The starting design is a 120-residue nanobody modelled against a SiaC family regulatory phosphoprotein domain-containing protein from Bacteroidota. Every structure here, and every gain, loss or tie in binding, is computed rather than measured.

Target: MSKFLLLESKNSPRICFDPNNNDFEISGRSFPENAERFYEGALDWINNYTAESDSKIEVNFMLQYVSSSSVICVLQILKAFEDLKGRGGDVSIHWKHQSDDEDILATGEDLASLTNLDFEYSTF

Starting nanobody: QVQLVESGGGLVQPGGSLRLSCAASGFIIEHYPLSWVRQAPGEGFEWVSSIFSTGDKADGDSAKGRFTTSRDDAKNTLYLQMSNLQPEDTGVYYCATHRQDRGRRRPASWGQGTQVTVSS

A model of the two together, with the target as the first chain:
Amino acid sequence: MSKFLLLESKNSPRICFDPNNNDFEISGRSFPENAERFYEGALDWINNYTAESDSKIEVNFMLQYVSSSSVICVLQILKAFEDLKGRGGDVSIHWKHQSDDEDILATGEDLASLTNLDFEYSTF
Amino acid sequence: QVQLVESGGGLVQPGGSLRLSCAASGFIIEHYPLSWVRQAPGEGFEWVSSIFSTGDKADGDSAKGRFTTSRDDAKNTLYLQMSNLQPEDTGVYYCATHRQDRGRRRPASWGQGTQVTVSS
């Protein structure tokens, strides 16, 4: 499986989906001018991915900032991973937040409430 | 004690409109995000739309441009306004959430559903 990689920029997060190294991460600051266009490739990758039955995917979110339009796209990403789980994948979410950032934690809790994915929380 | 009750479904002609309601009891919907989900006969569940605790909304592909999710906090009720309905929109519509208790995931809360049938 080819990996999906976008490097972090000033207003867009790093996105890495690399099944060969079990490295699934979205990190940085997310406020792109067009969030739907920015996240489109990541969504397409997930929708075409077939997980192996003995692999466990943990998707790590380490966001320092996320705009409202980005949160909507993150929910779409999580729905795509939920569909992958429904196709037999073992997918869970690790939502990381800075210890004094109650807004990022609350966003993660909202997203968890809208999905059937298991969330684990930690600080960084 | 947590209860979600969908209503407002029915038989409608193609191009028609319906407004679905989801009355919640046992919790205050203002503090929790909620989703509309549907199931066509013989199919799995399809995500329709969600509303965040902030009031922000996210739409699935089937809802874009045609459906509007809203919330009336005074009535503790979620709504789905559907327009330009087509036969492929036929199915049972549910409102749903997984409520979080700080660091613990609770089971999904689902209503019994309301039937929408789009047929001439």

Numbering is sequential along each chain, with no antibody scheme. The nanobody sits across two target helices. Its F52, in CDR2, lies against the target's V71, L75, D110, L111 and L114, and P33 and S50 also rest on L114. S53 and D56 hydrogen bond to the target's D110 and S68. From the framework, W47 covers the target's L75 and K79, and K64 pairs with its E36. CDR3 follows the target from A112 into the loop at T115 to L117, using H98, Q100 and R105.

The first mutant, S35H, leaves the nanobody a weaker predicted binder. Serine at this CDR1 position only grazes the target's L114, and with histidine no reliable pose emerges. There may be too little room for a ring.

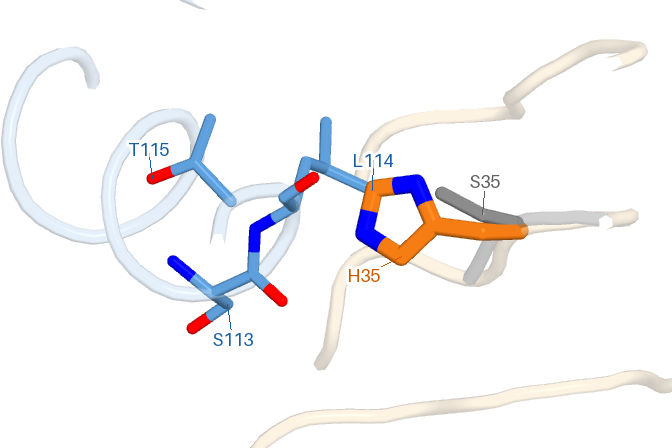
S35H is overlaid on the earlier pose near the target's S113, L114 and T115, with the old side chain gray, the new one orange and target residues blue. Dashes in these pictures mark polar contacts in a single prediction; the text goes by what most predictions agree on, which may be fewer bonds.

With the starting design still the baseline, L34F raises predicted affinity and is kept. Both leucine and phenylalanine merely brush the target's L114, so the contacts do not explain the gain. The larger residue may support CDR1 from within the nanobody.

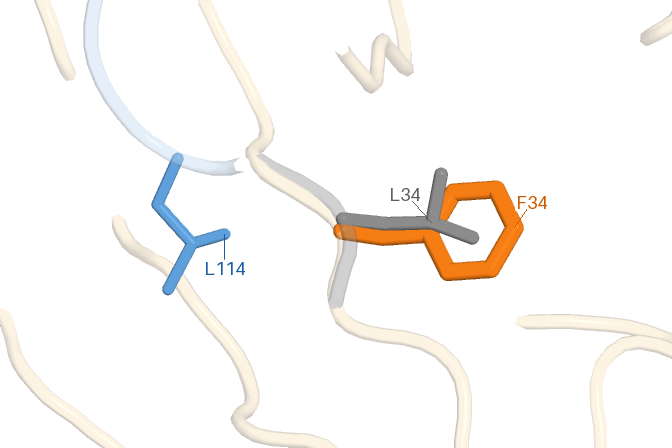
L34F is shown beside the target's L114.

The F52D mutant is expected to bind far more weakly than the best design so far. Phenylalanine spans the target's V71, L75, L111 and L114, and aspartate yields no dependable pose. The likely cost is twofold: a greasy patch loses its cover, and a negative charge arrives beside the target's D110.

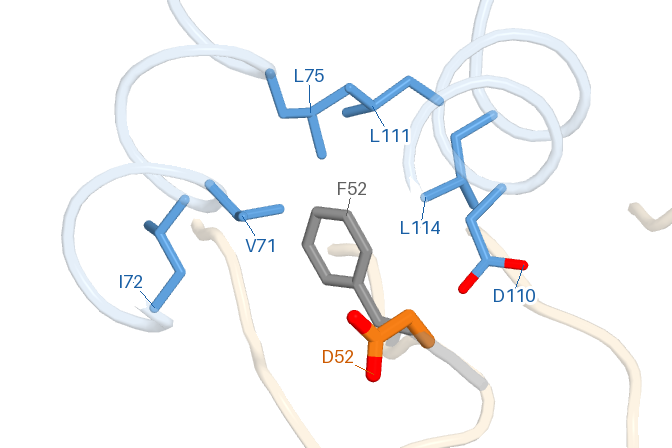
F52D is overlaid on the earlier pose among the target's V71, I72, L75, D110, L111 and L114.

For T97H, the computed strength of binding shrinks. Threonine, at the base of CDR3, has only glancing contact with the target's S113, yet the histidine mutant cannot be placed with confidence. A bulky ring here may disturb how the loop is seated.

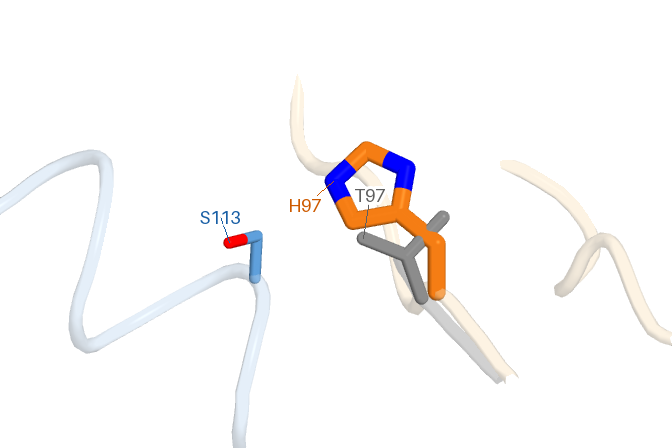
T97H is shown near the target's S113.

H98R makes the nanobody a stronger predicted binder and is carried forward. Like histidine, arginine lies against the target's S113 and hydrogen bonds to it, although the bond between the two backbones goes. It also reaches the target's N116 with a new hydrogen bond, so a longer polar side chain seems to suit this helix end. Elsewhere, Q100 settles against the target's E109, while D59 and R105 lose hydrogen bonds to the target's Q76 and T115.

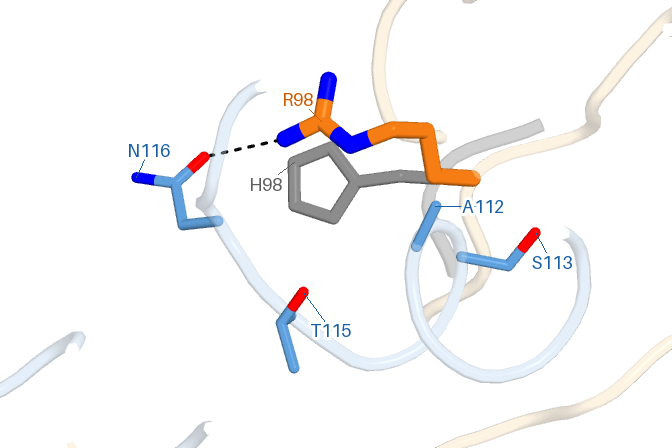
H98R is shown with the target's A112, S113, T115 and N116.

Against the best design so far, G103L with R105L lowers predicted affinity. In CDR3, glycine skims the target's E109 and Y121, and its replacement finds no lasting partner. R105 has a salt bridge to the target's D118, which leucine cannot keep. That loss is a plausible cause, despite a new bridge from R102 to the target's E109, but the substitutions are not tested separately.

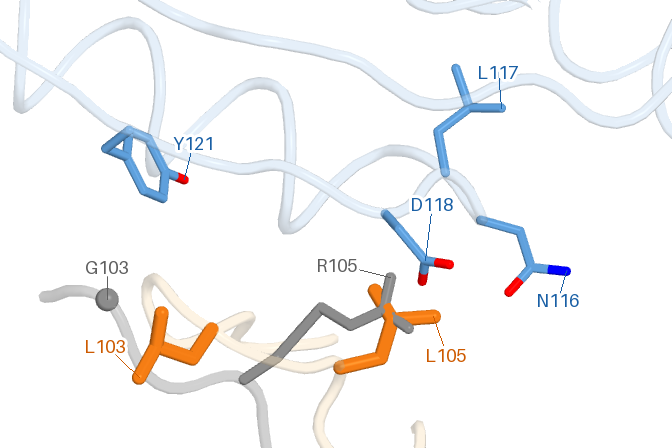
G103L and R105L are shown with the target's N116, L117, D118 and Y121.

The mutant combining S50D and R102Y is expected to bind much more weakly than the best design so far. S50 rests on the target's L114 and R102 lightly touches its E109, but the mutant has no trustworthy pose. Charge against a leucine could be responsible, as could removing a basic residue beside a glutamate.

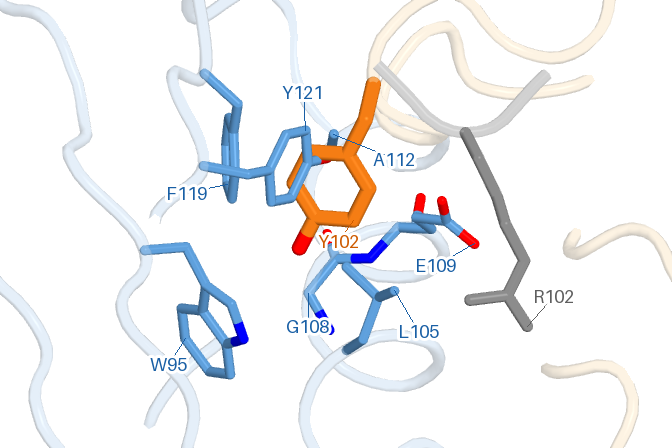
R102Y is overlaid on the earlier pose near the target's L105, E109, A112, F119 and Y121.

With T54K and A58I together, modelled binding weakens. Both CDR2 positions go from marginal to definite contact: lysine forms a salt bridge with the target's D103, and isoleucine presses against its I72, L75 and Q76. The nanobody's Q100 comes away from the target's E109. These contacts do not readily explain the decline, and they show that added contact need not improve a design.

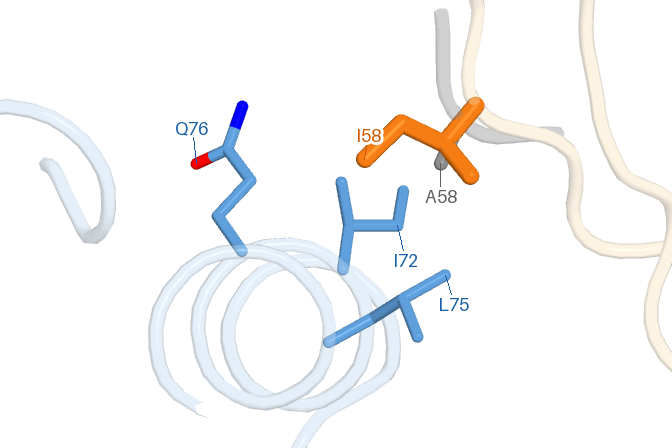
A58I is shown against the target's I72, L75 and Q76.

R106L leaves the nanobody about as good a binder in the prediction and is not adopted. Neither side chain at this CDR3 position engages the target consistently. The neighbouring R105 regains its hydrogen bond to the backbone of the target's T115, without evident benefit.

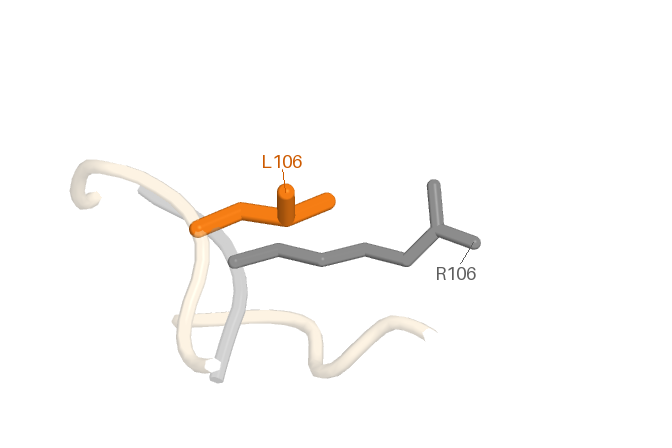
R106L is shown with no target residue close enough to draw.

Relative to the best design so far, R98M sharply lowers predicted affinity. Arginine hydrogen bonds to the target's S113 and N116, whereas methionine gives no credible pose. Methionine is long but lacks the hydrogen bond donors of arginine and histidine, which suggests that this site needs polarity as well as reach.

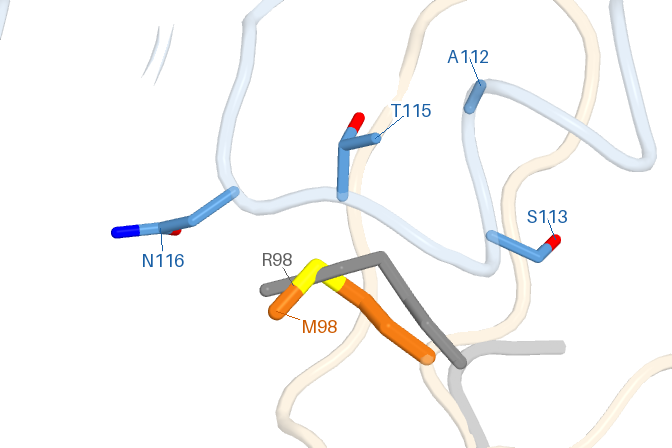
R98M is shown with the target's A112, S113, T115 and N116.

The mutant carrying P33V and F52W is expected to bind far less well than the best design so far. The original residues share the target's D110 and L114, and replacing both leaves the pose unresolved. Tryptophan may overfill the space that phenylalanine occupies, though valine's branched side chain could also be at fault.

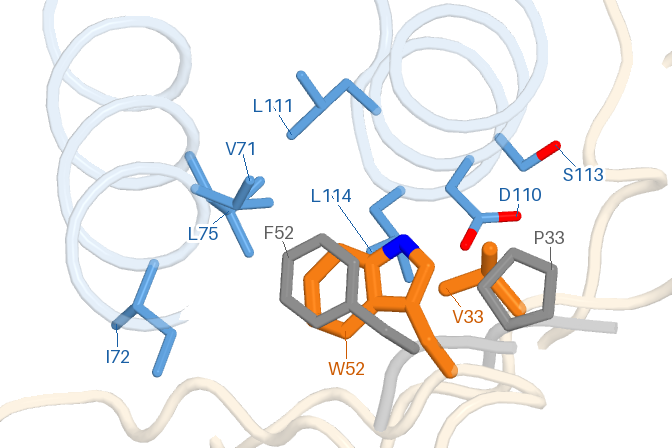
P33V and F52W are overlaid on the earlier pose among the target's V71, L75, D110, L111, S113 and L114.

For S50R with R105K, predicted binding strength falls steeply. Serine lies on the target's L114 and arginine pairs with its D118, while the mutant has no convincing pose. Lysine keeps the positive charge, so a large charged residue at position 50 is the likelier culprit. That would fit the S50D result, though neither substitution is isolated.

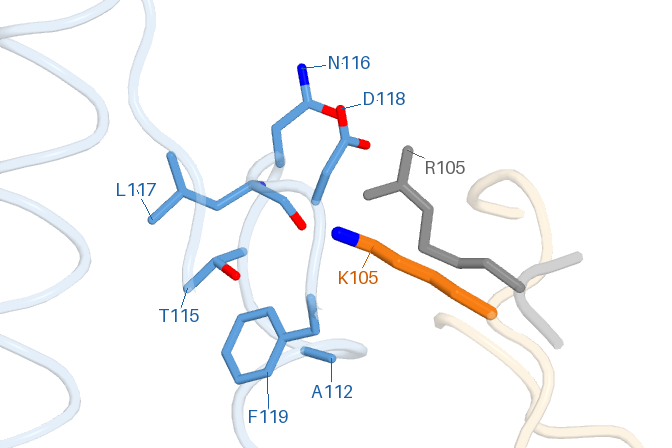
R105K is overlaid on the earlier pose near the target's N116, L117, D118 and F119.

H31K leaves predicted binding essentially unchanged and is set aside. This CDR1 position has no persistent target contact with either residue, so the charge apparently has nothing to pair with. Elsewhere, the backbone of D59 regains its hydrogen bond to the target's Q76, and Q100 slips off the target's E109.

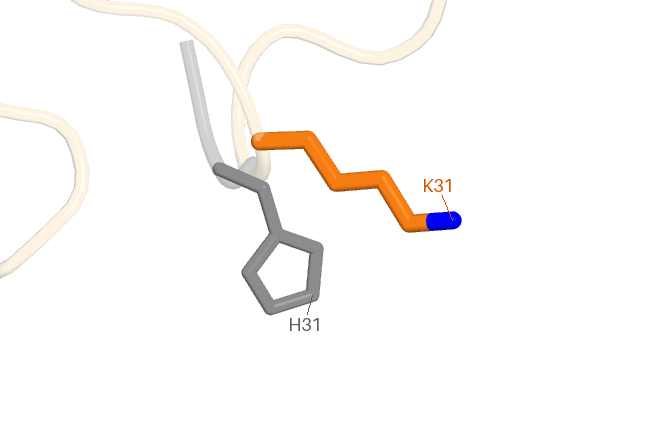
H31K is shown with no target residue within drawing range.

Compared with the best design so far, G103Y with R106L raises predicted affinity, and both are kept. Neither new side chain holds a steady target contact, but their CDR3 neighbours rearrange. Q100 trades contact with the target's E109 for a backbone hydrogen bond to its S113, while D101 moves against E109 and R102 forms a salt bridge with it. Since R106L alone is neutral, the gain probably comes from tyrosine, alone or in combination, reshaping the loop.

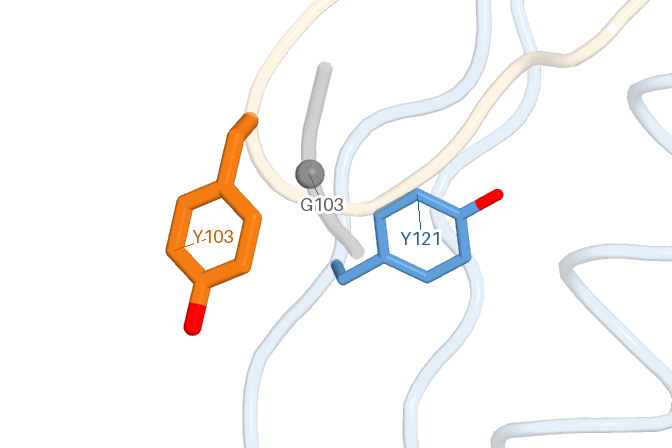
G103Y is shown near the target's Y121.

The mutant pairing P33A with D56I is predicted to bind more strongly than the best design so far, and both substitutions go forward. Alanine keeps proline's contacts with the target's D110 and L114 but lets go of S113. Isoleucine gives up aspartate's hydrogen bond to the target's S68 and lies against S68 and I72, plausibly extending the nonpolar cover of that helix. Q100 swaps its bond to the target's S113 for one to the backbone of F119, and W47 loses contact with the target's Q76. Neither substitution can be credited alone.

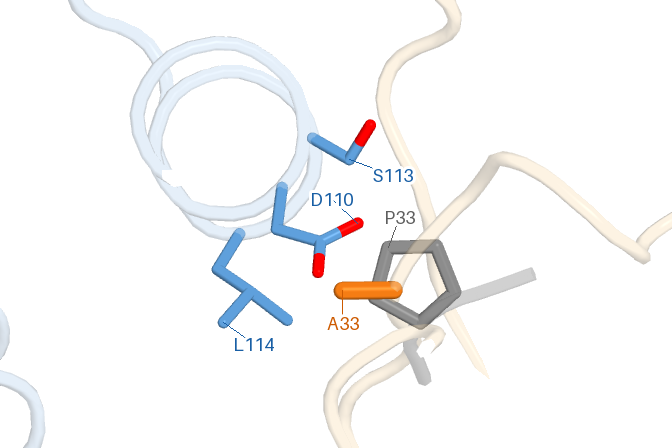
P33A is shown with the target's D110, S113 and L114.

With S53N and T97Y, computed binding strength drops heavily. Serine hydrogen bonds to the target's D110 through both backbone and side chain, while asparagine scarcely reaches it. Tyrosine loses threonine's faint contact with the target's S113. R98 gains a bond to the backbone of the target's T115 but loses those to the S113 and N116 backbones, and A58 leaves the target's I72. Both a broken grip on D110 and bulk at position 97 may contribute.

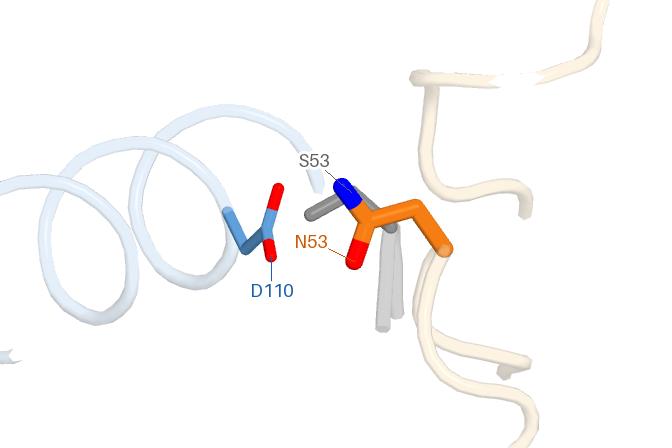
S53N is shown beside the target's D110.

S53T makes the nanobody a stronger predicted binder and is kept. Threonine preserves serine's hydrogen bonds to the target's D110 and also packs against it. The likely advantage is an added methyl group that leaves the hydroxyl at the same reach.

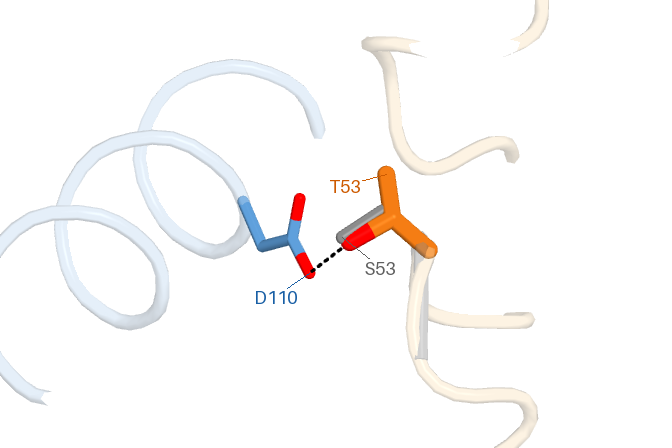
S53T is shown beside the target's D110.

The best design overall carries P33A, L34F, S53T, D56I, H98R, G103Y and R106L. It is predicted to bind far better than the start, with a confidently modelled interface.

Final nanobody: QVQLVESGGGLVQPGGSLRLSCAASGFIIEHYAFSWVRQAPGEGFEWVSSIFTTGIKADGDSAKGRFTTSRDDAKNTLYLQMSNLQPEDTGVYYCATRRQDRYRRLPASWGQGTQVTVSS

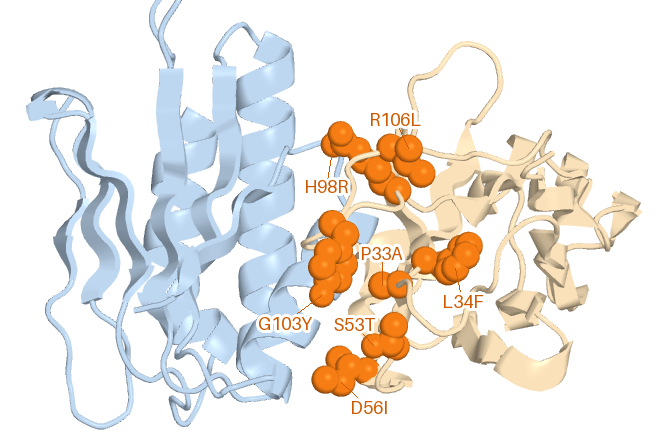
The final complex is shown with the target pale blue, the nanobody pale orange and the substituted side chains as orange spheres.

For this target, the predictions favor a closely fitted nonpolar centre. Phenylalanine at nanobody position 52 covers the target's V71, L75, L111 and L114, flanked by small residues at 33 and 50, with isoleucine at 56 reaching the target's I72. Position 53 does best with threonine, whose hydroxyl suits the target's D110. The framework's W47 and K64 remain throughout, ending against the target's K79 and E36.

Along the target's loop and acidic edge, the predictions favor long polar side chains in CDR3. In the final model, R98 engages the target's S113, N116 and D118, Q100 bonds to the backbone of its A112, L117 and F119, and R102 and R105 pair with its E109 and D118. Phenylalanine at 34 and tyrosine at 103, with leucine at 106, appear to help indirectly. The predictions argue against charge at 52, rings at 35 or 97, and methionine at 98. With less certainty, because they come from paired substitutions, they also discourage charge at 50, tryptophan at 52, asparagine at 53 and replacing the arginines at 102 and 105.